# Reading the interface of a nanobody designed against a flavin reductase family protein

The target was a flavin reductase family protein from the Terrabacteria group, and the sequence used may represent one domain of it. Its binding site combined a leucine-bearing turn between two strands with neighbouring helices and loops rich in charged residues.

Target sequence: MIIHEPLDFWSCSGEILSRLHRGGVLCSVIDQLGRPNLITLGWGLIGPFYHGHPVLAIAVTPDRFSWHALEEVPEFTIAVPDDALAEAVAFCGKRSGRDVDKFKATKLTPVPGQQVRSFAVLECPINLECRTYTRVHPPHLLLTPEHRQKDLEHQHTIYFAEVLAAYRCRTG

Starting nanobody (VHH) sequence: QLQLVESGGGLVQAGGSLRLSCTASGSYDTMGWFRQGPGKEREFVAVIIVKSGSTYYVDSVKGRFTISRDNAKNTLYLQMNSLKSEDTAVYYCAAKQYTKKIKRYWGKGTRVTVSS

Structure prediction before any mutation:
């Protein structure tokens, strides 16, 4: 039996940011037909919104396979790994979910979410269930020389999301 | 013409089995089954990732239903065992192509009635 052990988001925020900086976190998505995928994100923002509610922002380019899932379903789960999962995190950042089933290939265990359709990851010490409330699509006003070279497929869509739940999965 | 055509629905007694088929006229990357029971919203039942063969199910049907595909016949199946009255619904085949422009397709549905 899988137990969703609640975590306080603000107590975990330092670890979330540390992992974003250091190798990345997993983003679990699900499309309209129920097809799941995992992608690695090395980018993100977290912080408070109105009344101290935790929110986060992630960015995904339209050329990534999972961009379509994020456009179709305004829900995703951020699964924060520990060091034991470094190989799986690297795999999910390099391979496309178009070609492989990421959960099967990495042997990571999908767990049904409490408030979202996207899966939590059993092996990750922190899971954050998110609901997108705003998307910002390209074309963007690109102000740095480095970014001015990007075509539309490589300009990120930014997803701003409310964090609905934070927890660790445990077998009971 | 028709992209997805379901068949195999009907009346079956509780505890019984039924196999739904969905014949596809094109190539798809993801295929699945949804259902809509009386007075309910359409819900996800099962999905198959065509390339890998990986499958995922709603919890209420795990162990009882099996989604599968025959590549040669371009046909999707849903084998439904140990049927319960709550499985009564119109079952829809769905498919998705990941081309330059994502295209989604739905069948017209096939009715399954599970009687006591």
């Amino acid at each position: 039996m899988i137990i969703h052990e609640p975590l306080d988001f603000w107590s975990c925020s330092g670890e979330i940011l540390s992992r974003l900086h250091r190798g990345g976190v997993l983003c679990s998505v699900i499309d309209q037909l129920g097809r799941p995928n995992l992608i690695t994100l090395g980018w993100g923002l977290i912080g408070p919104f109105y009344h101290g509610h935790p929110v986060l922002a992630i960015a995904v380019t339209p050329d990534r396979f999972s961009w379509h899932a994020l456009e179709e379903v305004p829900e995703f789960t951020i699964a924060v790994p520990d060091d034991a999962l470094a190989e799986a995190v690297a795999f999910c950042g390099k391979r496309s979910g178009r070609d492989v089933d990421k959960f099967k290939a990495t042997k990571l265990t999908p767990v049904p979410g409490q408030q979202v359709r996207s899966f939590a990851v059993l092996e990750c010490p922190i899971n954050l269930e998110c609901r997108t409330y705003t998307r910002v699509h390209p074309p963007h006003l690109l102000l740095t020389p480095e970014h001015r070279q990007k075509d539309l497929e490589h300009q990120h869509t930014i997803y701003f999301a409310e964090v609905l739940a934070a927890y660790r999965c445990r077998t009971g | 013409q028709l992209q997805l055509v379901e068949s195999g629905g009907g009346l079956v007694q509780a505890g019984g089995s039924l196999r739904l088929s969905c014949t596809a006229s094109g190539s798809y990357d993801t295929m699945g089954w949804f259902r809509q029971g009386p007075g309910k919203e359409r819900e996800f039942v099962a999905v198959i990732i065509v390339k890998s063969g990986s499958t995922y199910y709603v919890d209420s049907v795990k162990g009882r239903f099996t989604i599968s595909r025959d590549n040669a016949k371009n046909t999707l199946y849903l084998q439904m065992n140990s049927l319960k009255s709550e499985d009564t619904a119109v079952y829809y085949c769905a498919a998705k192509q990941y081309t330059k422009k994502i295209k989604r397709y739905w069948g017209k549905g096939t009715r399954v009635t599970v009687s006591s």

Residues are numbered sequentially along each chain, not by an antibody scheme. All structures and outcomes described here were predicted by computer, and none was tested experimentally.

In the starting model, target Leu33 lay among binder Thr30, Phe34, Phe44, Val47, Ala94, Lys96 and Trp106. Around this cluster, binder Ser54 and Tyr56 hydrogen-bonded to target Asp101, binder Thr30 to target Arg35, and binder Tyr98 to target Asp31. Each mutant was made from, and compared with, the best design so far, called the parent sequence.

## Lys51Tyr

Lys51Tyr pushed predicted binding sharply downward. The binder's lysine had only grazed target Asp99, yet the mutant could not be placed reliably on the target. A flexible, positive side chain may suit this acidic neighbour better than a bulky ring does. The mutation was dropped.

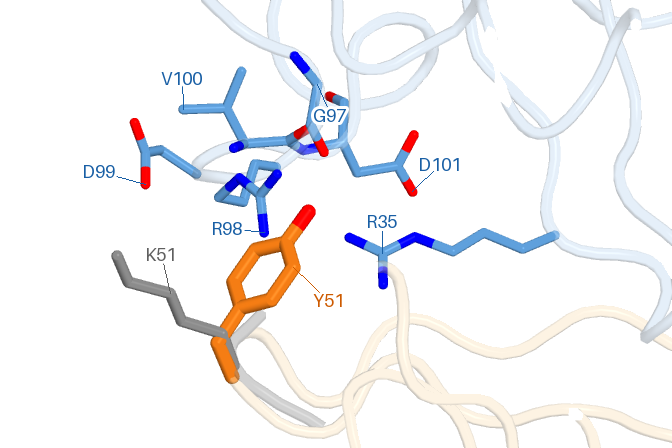
Lys51Tyr laid onto the parent pose near target Asp99 and Asp101, with the old side chain gray, the new one orange and target residues blue. Dashes in these pictures mark polar contacts in a single prediction; the description keeps to bonds found in a majority of the models.

## Ser54Thr

Once Ser54Thr was made, the binder was predicted to grip the target far more loosely than the parent sequence did. Serine had hydrogen-bonded to target Asp101, and no trustworthy complex emerged with threonine. Because threonine retains a hydroxyl, its extra methyl group may have crowded the site or misdirected that bond. Serine stayed.

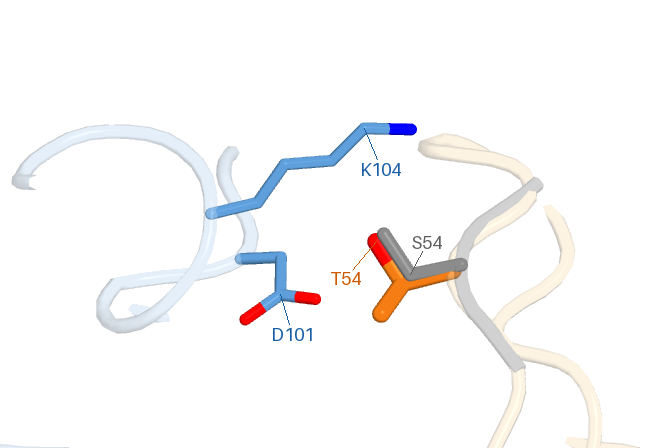
Ser54Thr laid onto the parent pose beside target Asp101 and Lys104.

## Tyr56Val/Tyr98Lys

The modelled grip of the Tyr56Val/Tyr98Lys mutant loosened greatly. Binder Tyr56 had rested against target Pro36 and Phe119 while hydrogen-bonding to Asp101, and binder Tyr98 had lain against target Arg35 and Phe65 while hydrogen-bonding to Asp31. The mutant's position on the target was uncertain. Losing aromatic surface along with the hydroxyls was plausibly costly, but neither mutation could be blamed individually. Both were discarded.

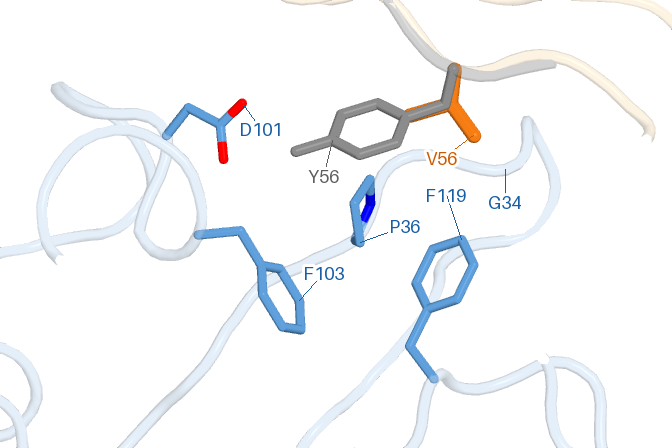
Tyr56Val laid onto the parent pose near target Pro36, Asp101 and Phe119.

## Ile102Pro

Ile102Pro moved predicted binding upward. Proline leaned against target His68, just as isoleucine had. Elsewhere, binder Arg104 gained contact with target Leu33 while binder Trp106 lost it. This exchange did not clearly explain the gain, although proline restricts the backbone and may have steadied the binder's loop. The mutant became the parent sequence.

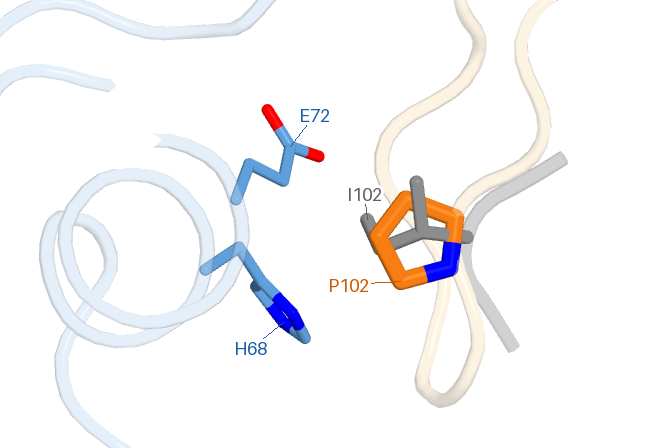
Ile102Pro beside target His68 and Glu72.

## Ile49Tyr/Lys100Arg

With Ile49Tyr/Lys100Arg in place, the binder was expected to hold the target much more weakly than the parent sequence did. Binder Ile49 had fitted against target Arg35 and Asp101, whereas binder Lys100 had merely brushed target His68 and Glu153. The mutant gave no dependable binding arrangement. Crowding by tyrosine was a reasonable suspect, but that mutation was not examined alone. Neither was kept.

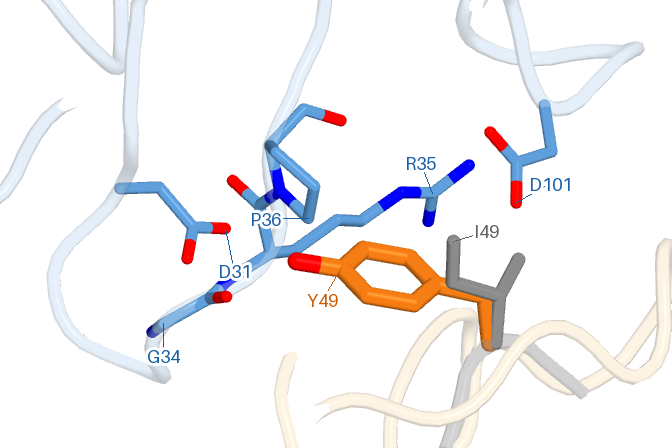
Ile49Tyr laid onto the parent pose near target Arg35, Pro36 and Asp101.

## Ser54Ile/Ala95Thr

The computed grip of the Ser54Ile/Ala95Thr mutant slackened severely. Binder Ser54 had sat against target Asp101 and hydrogen-bonded to it, while binder Ala95 had scarcely reached target Leu33. The new complex was too uncertain to interpret. Isoleucine is larger than serine and lacks its hydroxyl, which may have mattered, though Ala95Thr could also have contributed. The pair was set aside.

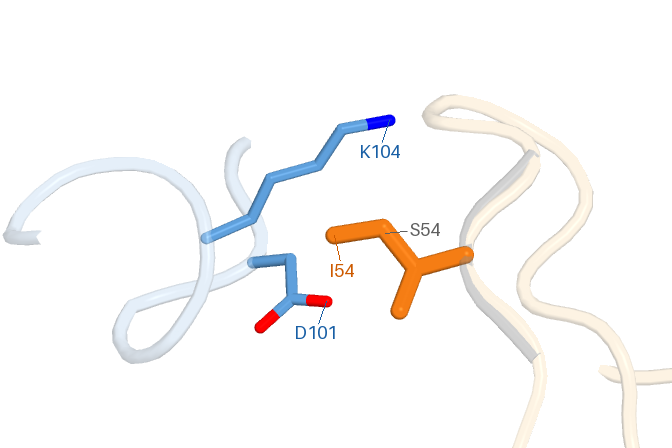
Ser54Ile laid onto the parent pose beside target Asp101 and Lys104.

## Arg104Thr

Arg104Thr drove predicted binding strongly upward. Threonine preserved arginine's hydrogen bond to target Gln32 and its packing with Gln32 and Leu33. Binder Trp106 regained target Leu33 and binder Tyr98 reached target His68, although binder Lys96 lost its salt bridge to target Asp31. The shorter side chain may have done the same job while letting its neighbours settle closer. It joined Ile102Pro in the parent sequence.

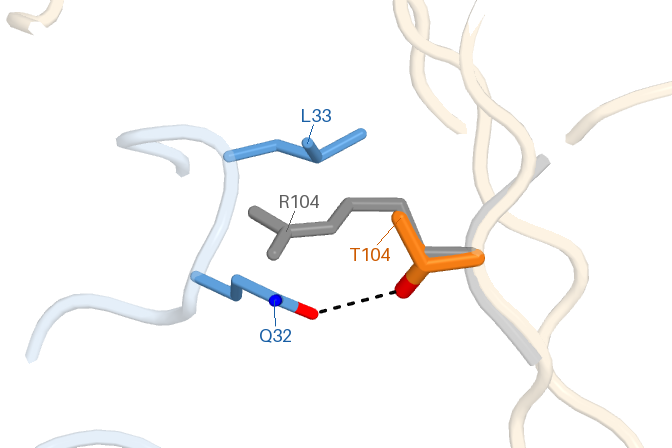
Arg104Thr beside target Gln32 and Leu33.

## Lys96Gln

After Lys96Gln, the binder was predicted to grip more loosely than the parent sequence did. Glutamine still lay against target Leu33, but the salt bridge with target Glu72 became a hydrogen bond. A new hydrogen bond between binder Tyr98 and target His68 did not make up the difference, suggesting that the positive charge mattered. Lysine was retained.

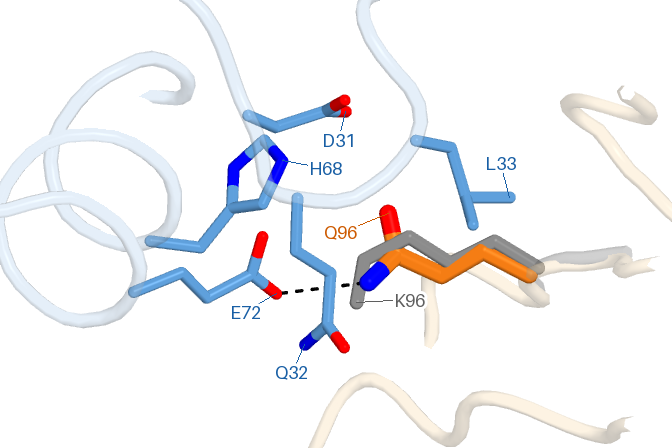
Lys96Gln near target Leu33, His68 and Glu72.

## Lys100Arg

The modelled grip of the Lys100Arg mutant neither tightened nor loosened appreciably. Lysine had made no lasting contact, and arginine only skimmed target Glu153, as befitted a conservative swap at the edge of the interface. This pointed to Ile49Tyr as the likelier cause of the earlier Ile49Tyr/Lys100Arg loss. The parent sequence was unchanged.

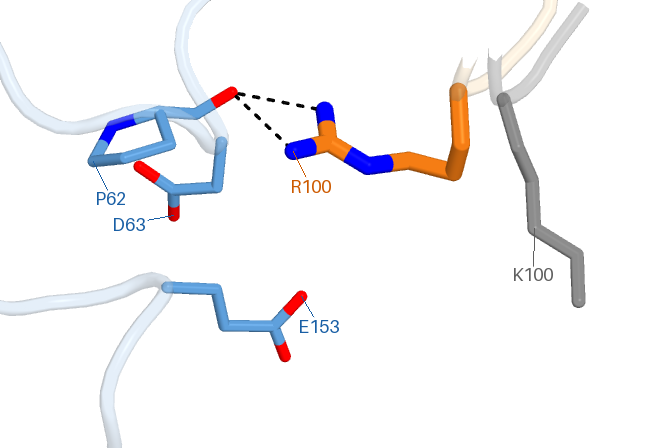
Lys100Arg near target Pro62, Asp63 and Glu153.

## Lys96Glu

Lys96Glu sent predicted binding downward. Contact with target Leu33 survived, but the salt bridge was gone, and a negative charge now sat near target Asp31 and Glu72. Taken with Lys96Gln, this implied that the acidic patch preferred a positive partner to either a neutral or a negative one. The mutation was rejected.

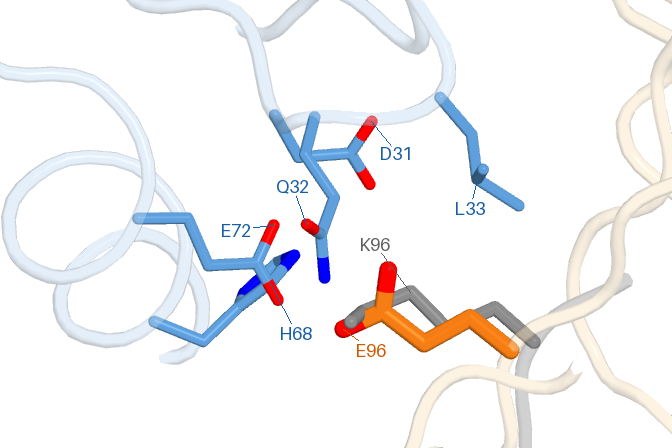
Lys96Glu near target Asp31, Leu33 and Glu72.

## Tyr98Phe

Once Tyr98Phe was made, the binder was expected to grip about as tightly as the parent sequence did. It lost the hydrogen bond to target Asp31 and the ring's contact with target Arg35, but kept its packing with target Phe65 and His68 and a backbone hydrogen bond to target Arg98. Binder Asp29 also gained a backbone hydrogen bond to target Arg35. The hydroxyl seemed dispensable, but without a clear gain, tyrosine stayed.

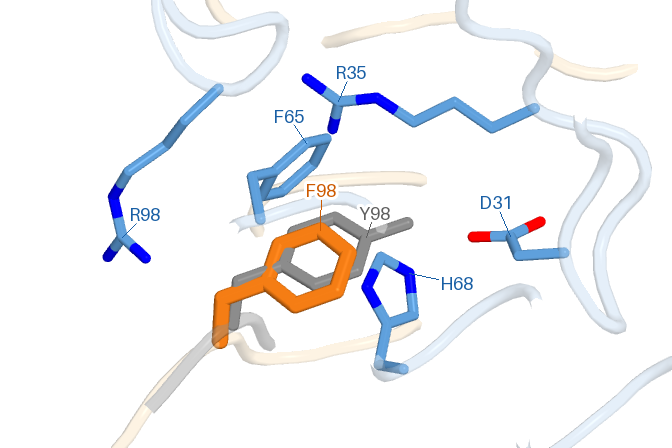
Tyr98Phe among target Asp31, Arg35, Phe65, His68 and Arg98.

## Thr30Ala

The predicted grip of the Thr30Ala mutant loosened. Threonine had pressed against target Leu33 and Arg35 and hydrogen-bonded to the latter, whereas alanine hardly reached Leu33. Binder Ala94 and Trp106 also lost target Leu33, and binder Thr104 lost its packing with target Gln32, though binder Lys96 gained contact with target Asp31. Threonine appeared to help seat the whole turn, and it was kept.

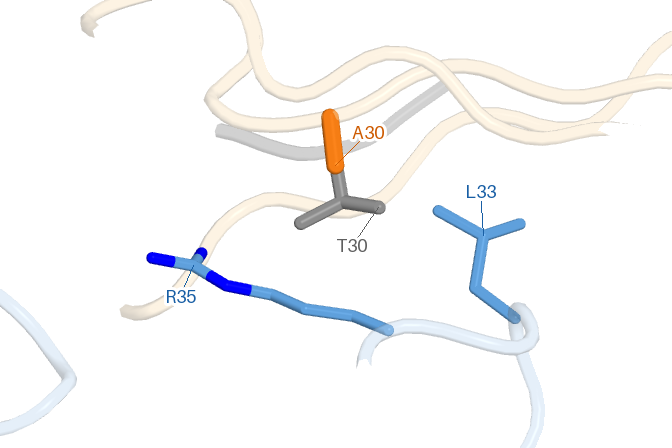
Thr30Ala beside target Leu33 and Arg35.

## Ile49Ser/Tyr98Phe

Ile49Ser/Tyr98Phe pushed computed binding steeply downward. The mutations removed the isoleucine that had met target Arg35 and Asp101, along with the hydroxyl that had bonded to target Asp31, and no reliable complex resulted. Since Tyr98Phe alone had been tolerated, suspicion fell on Ile49Ser or on the combination. Neither was carried forward.

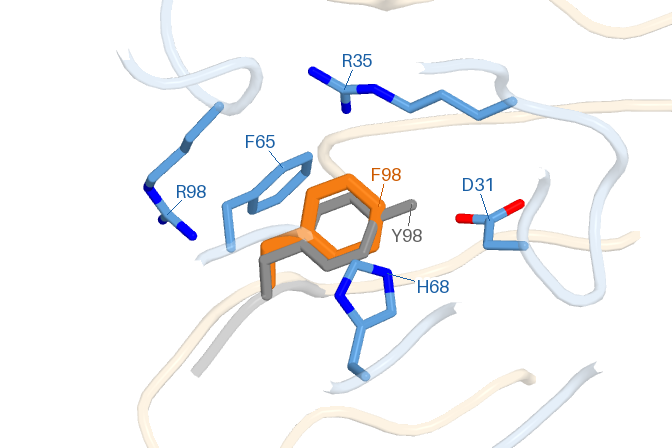
Tyr98Phe from the double mutant, laid onto the parent pose near target Asp31, Arg35 and Phe65.

## Ile49Ser

With Ile49Ser alone, the binder was predicted to hold the target less tightly than the parent sequence did. Serine touched and hydrogen-bonded to target Arg35 but no longer reached Asp101. Binder Asp29 and Val47 gained contacts with target Arg35, while binder Tyr98 lost its own. New polar contacts apparently could not replace isoleucine's bulk, so isoleucine stayed. The loss was milder than in the double mutant, suggesting that Tyr98Phe became costly once position 49 was weakened.

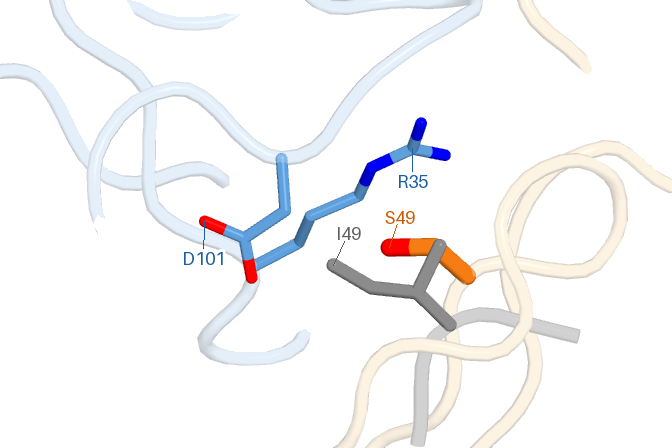
Ile49Ser beside target Arg35 and Asp101.

## Ser52Met/Thr99Gly

The modelled grip of the Ser52Met/Thr99Gly mutant tightened. Binder Ser52 had only brushed target Asp101, whereas methionine lay along the target loop at Asp99, Val100 and Asp101. Binder Thr99 had lacked a steady contact, and glycine just grazed target Arg98. Methionine's added packing was the more visible explanation, but glycine's backbone freedom could also have helped, and the two were not separated. Both entered the parent sequence.

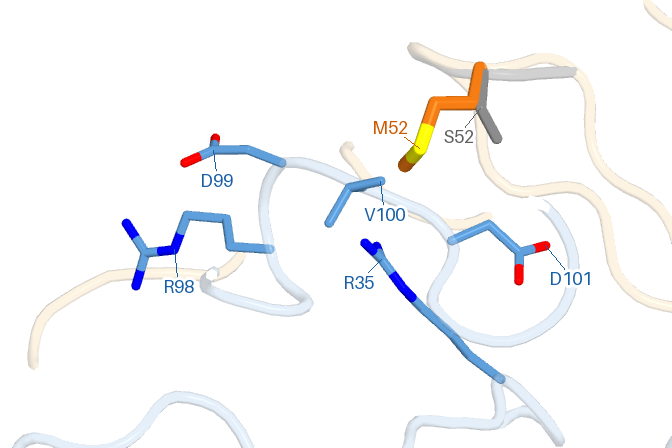
Ser52Met alongside target Asp99, Val100 and Asp101.

## Thr30Trp

Thr30Trp forced predicted binding far downward. Threonine had fitted against target Leu33 and Arg35, with a hydrogen bond to the arginine, and the tryptophan mutant found no convincing placement. Together with Thr30Ala, this suggested a snug, partly polar space that alanine underfilled and tryptophan overfilled. Threonine remained.

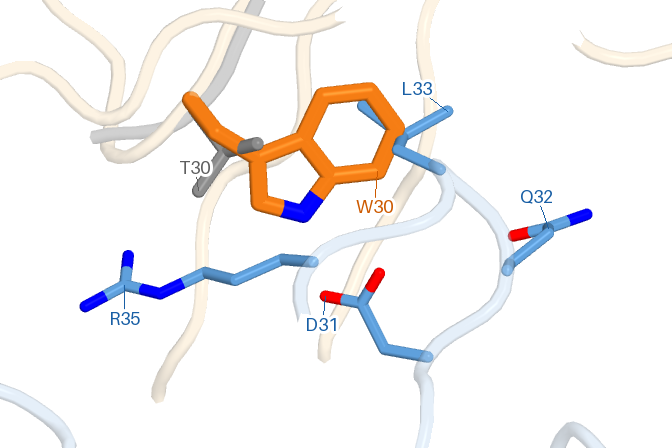
Thr30Trp laid onto the parent pose near target Asp31, Gln32, Leu33 and Arg35.

## Asp29Gln/Tyr98Phe

Once Asp29Gln/Tyr98Phe was introduced, the binder was predicted to grip about as firmly as the parent sequence did. Binder position 29 made only glancing contact with target Arg35 as either residue. Binder Phe98 again gave up target Asp31 and Arg35 and kept Phe65, this time gaining contact with target His68 and a backbone hydrogen bond to target Arg98. These exchanges may have roughly cancelled. Neither mutation was adopted.

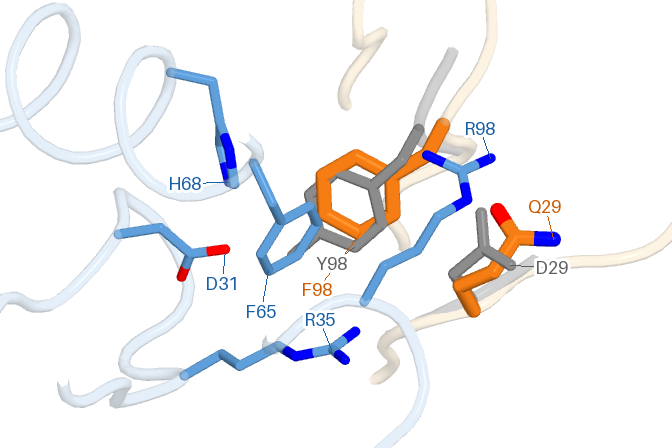
Asp29Gln/Tyr98Phe near target Asp31, Arg35, Phe65, His68 and Arg98.

## Ser54Met

The computed grip of the Ser54Met mutant loosened dramatically. Methionine touched target Asp101 and Lys104 but lost serine's hydrogen bond to Asp101. Read alongside the threonine and isoleucine mutants, this suggested that position 54 needed both a hydroxyl and a small, unbranched shape. Serine was retained.

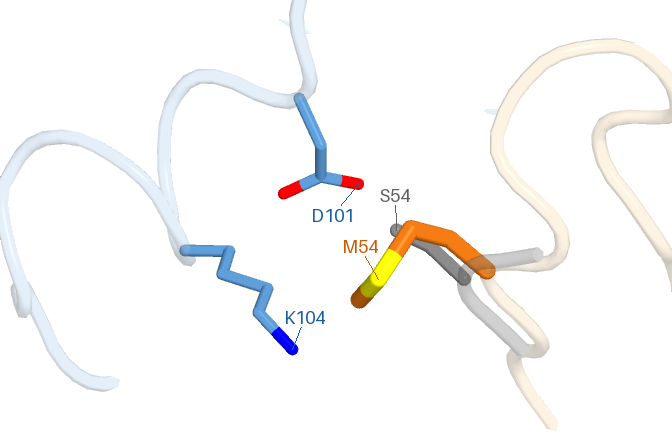
Ser54Met beside target Asp101 and Lys104.

## The final design

The best design overall carried Ser52Met/Thr99Gly/Ile102Pro/Arg104Thr. It was predicted to bind far better than the starting nanobody, and its interface was modelled with confidence.

Final sequence: QLQLVESGGGLVQAGGSLRLSCTASGSYDTMGWFRQGPGKEREFVAVIIVKMGSTYYVDSVKGRFTISRDNAKNTLYLQMNSLKSEDTAVYYCAAKQYGKKPKTYWGKGTRVTVSS

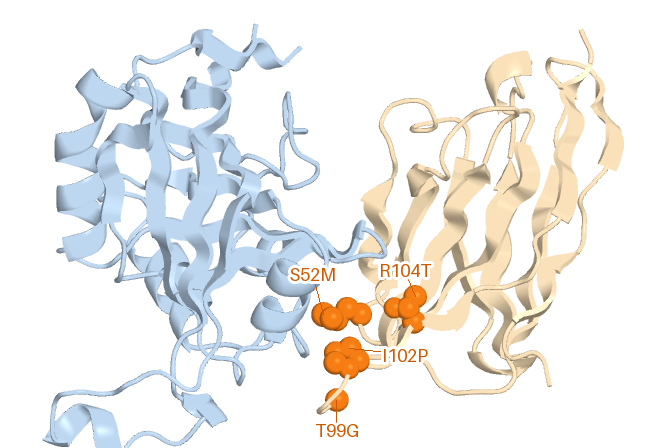
The whole final complex, with the target pale blue, the binder pale orange and the side chains that differ from the start shown as orange spheres.

## What this target wants from a binder

The predictions favored a largely hydrophobic cradle for target Leu33, formed by binder Phe34, Phe44, Val47, Ala94 and Trp106, although these positions were not varied. At its rim they favored a compact hydrogen-bonding threonine at binder position 30, facing target Arg35, and a positive lysine at binder position 96, facing target Glu72. Threonine was much preferred to arginine at binder position 104, beside target Gln32.

Along the target loop from Asp99 to Asp101, the favored binder residues were a medium-sized hydrophobic Ile49, a small hydrogen-bonding Ser54, an aromatic Tyr56 and a positive Lys51, which formed a salt bridge with target Asp99 in the final model. Binder Met52 covered the same loop and was favored as a pair with Gly99. Near target Phe65 and His68, the models accepted either tyrosine or phenylalanine at binder position 98 and preferred proline to isoleucine at 102.

On the binder, the predictions argued against shrinking or greatly enlarging Thr30, shrinking and probably enlarging Ile49, placing tyrosine at 51, adding bulk at 54, removing the positive charge at 96, or giving up the rings at 56 and 98 together.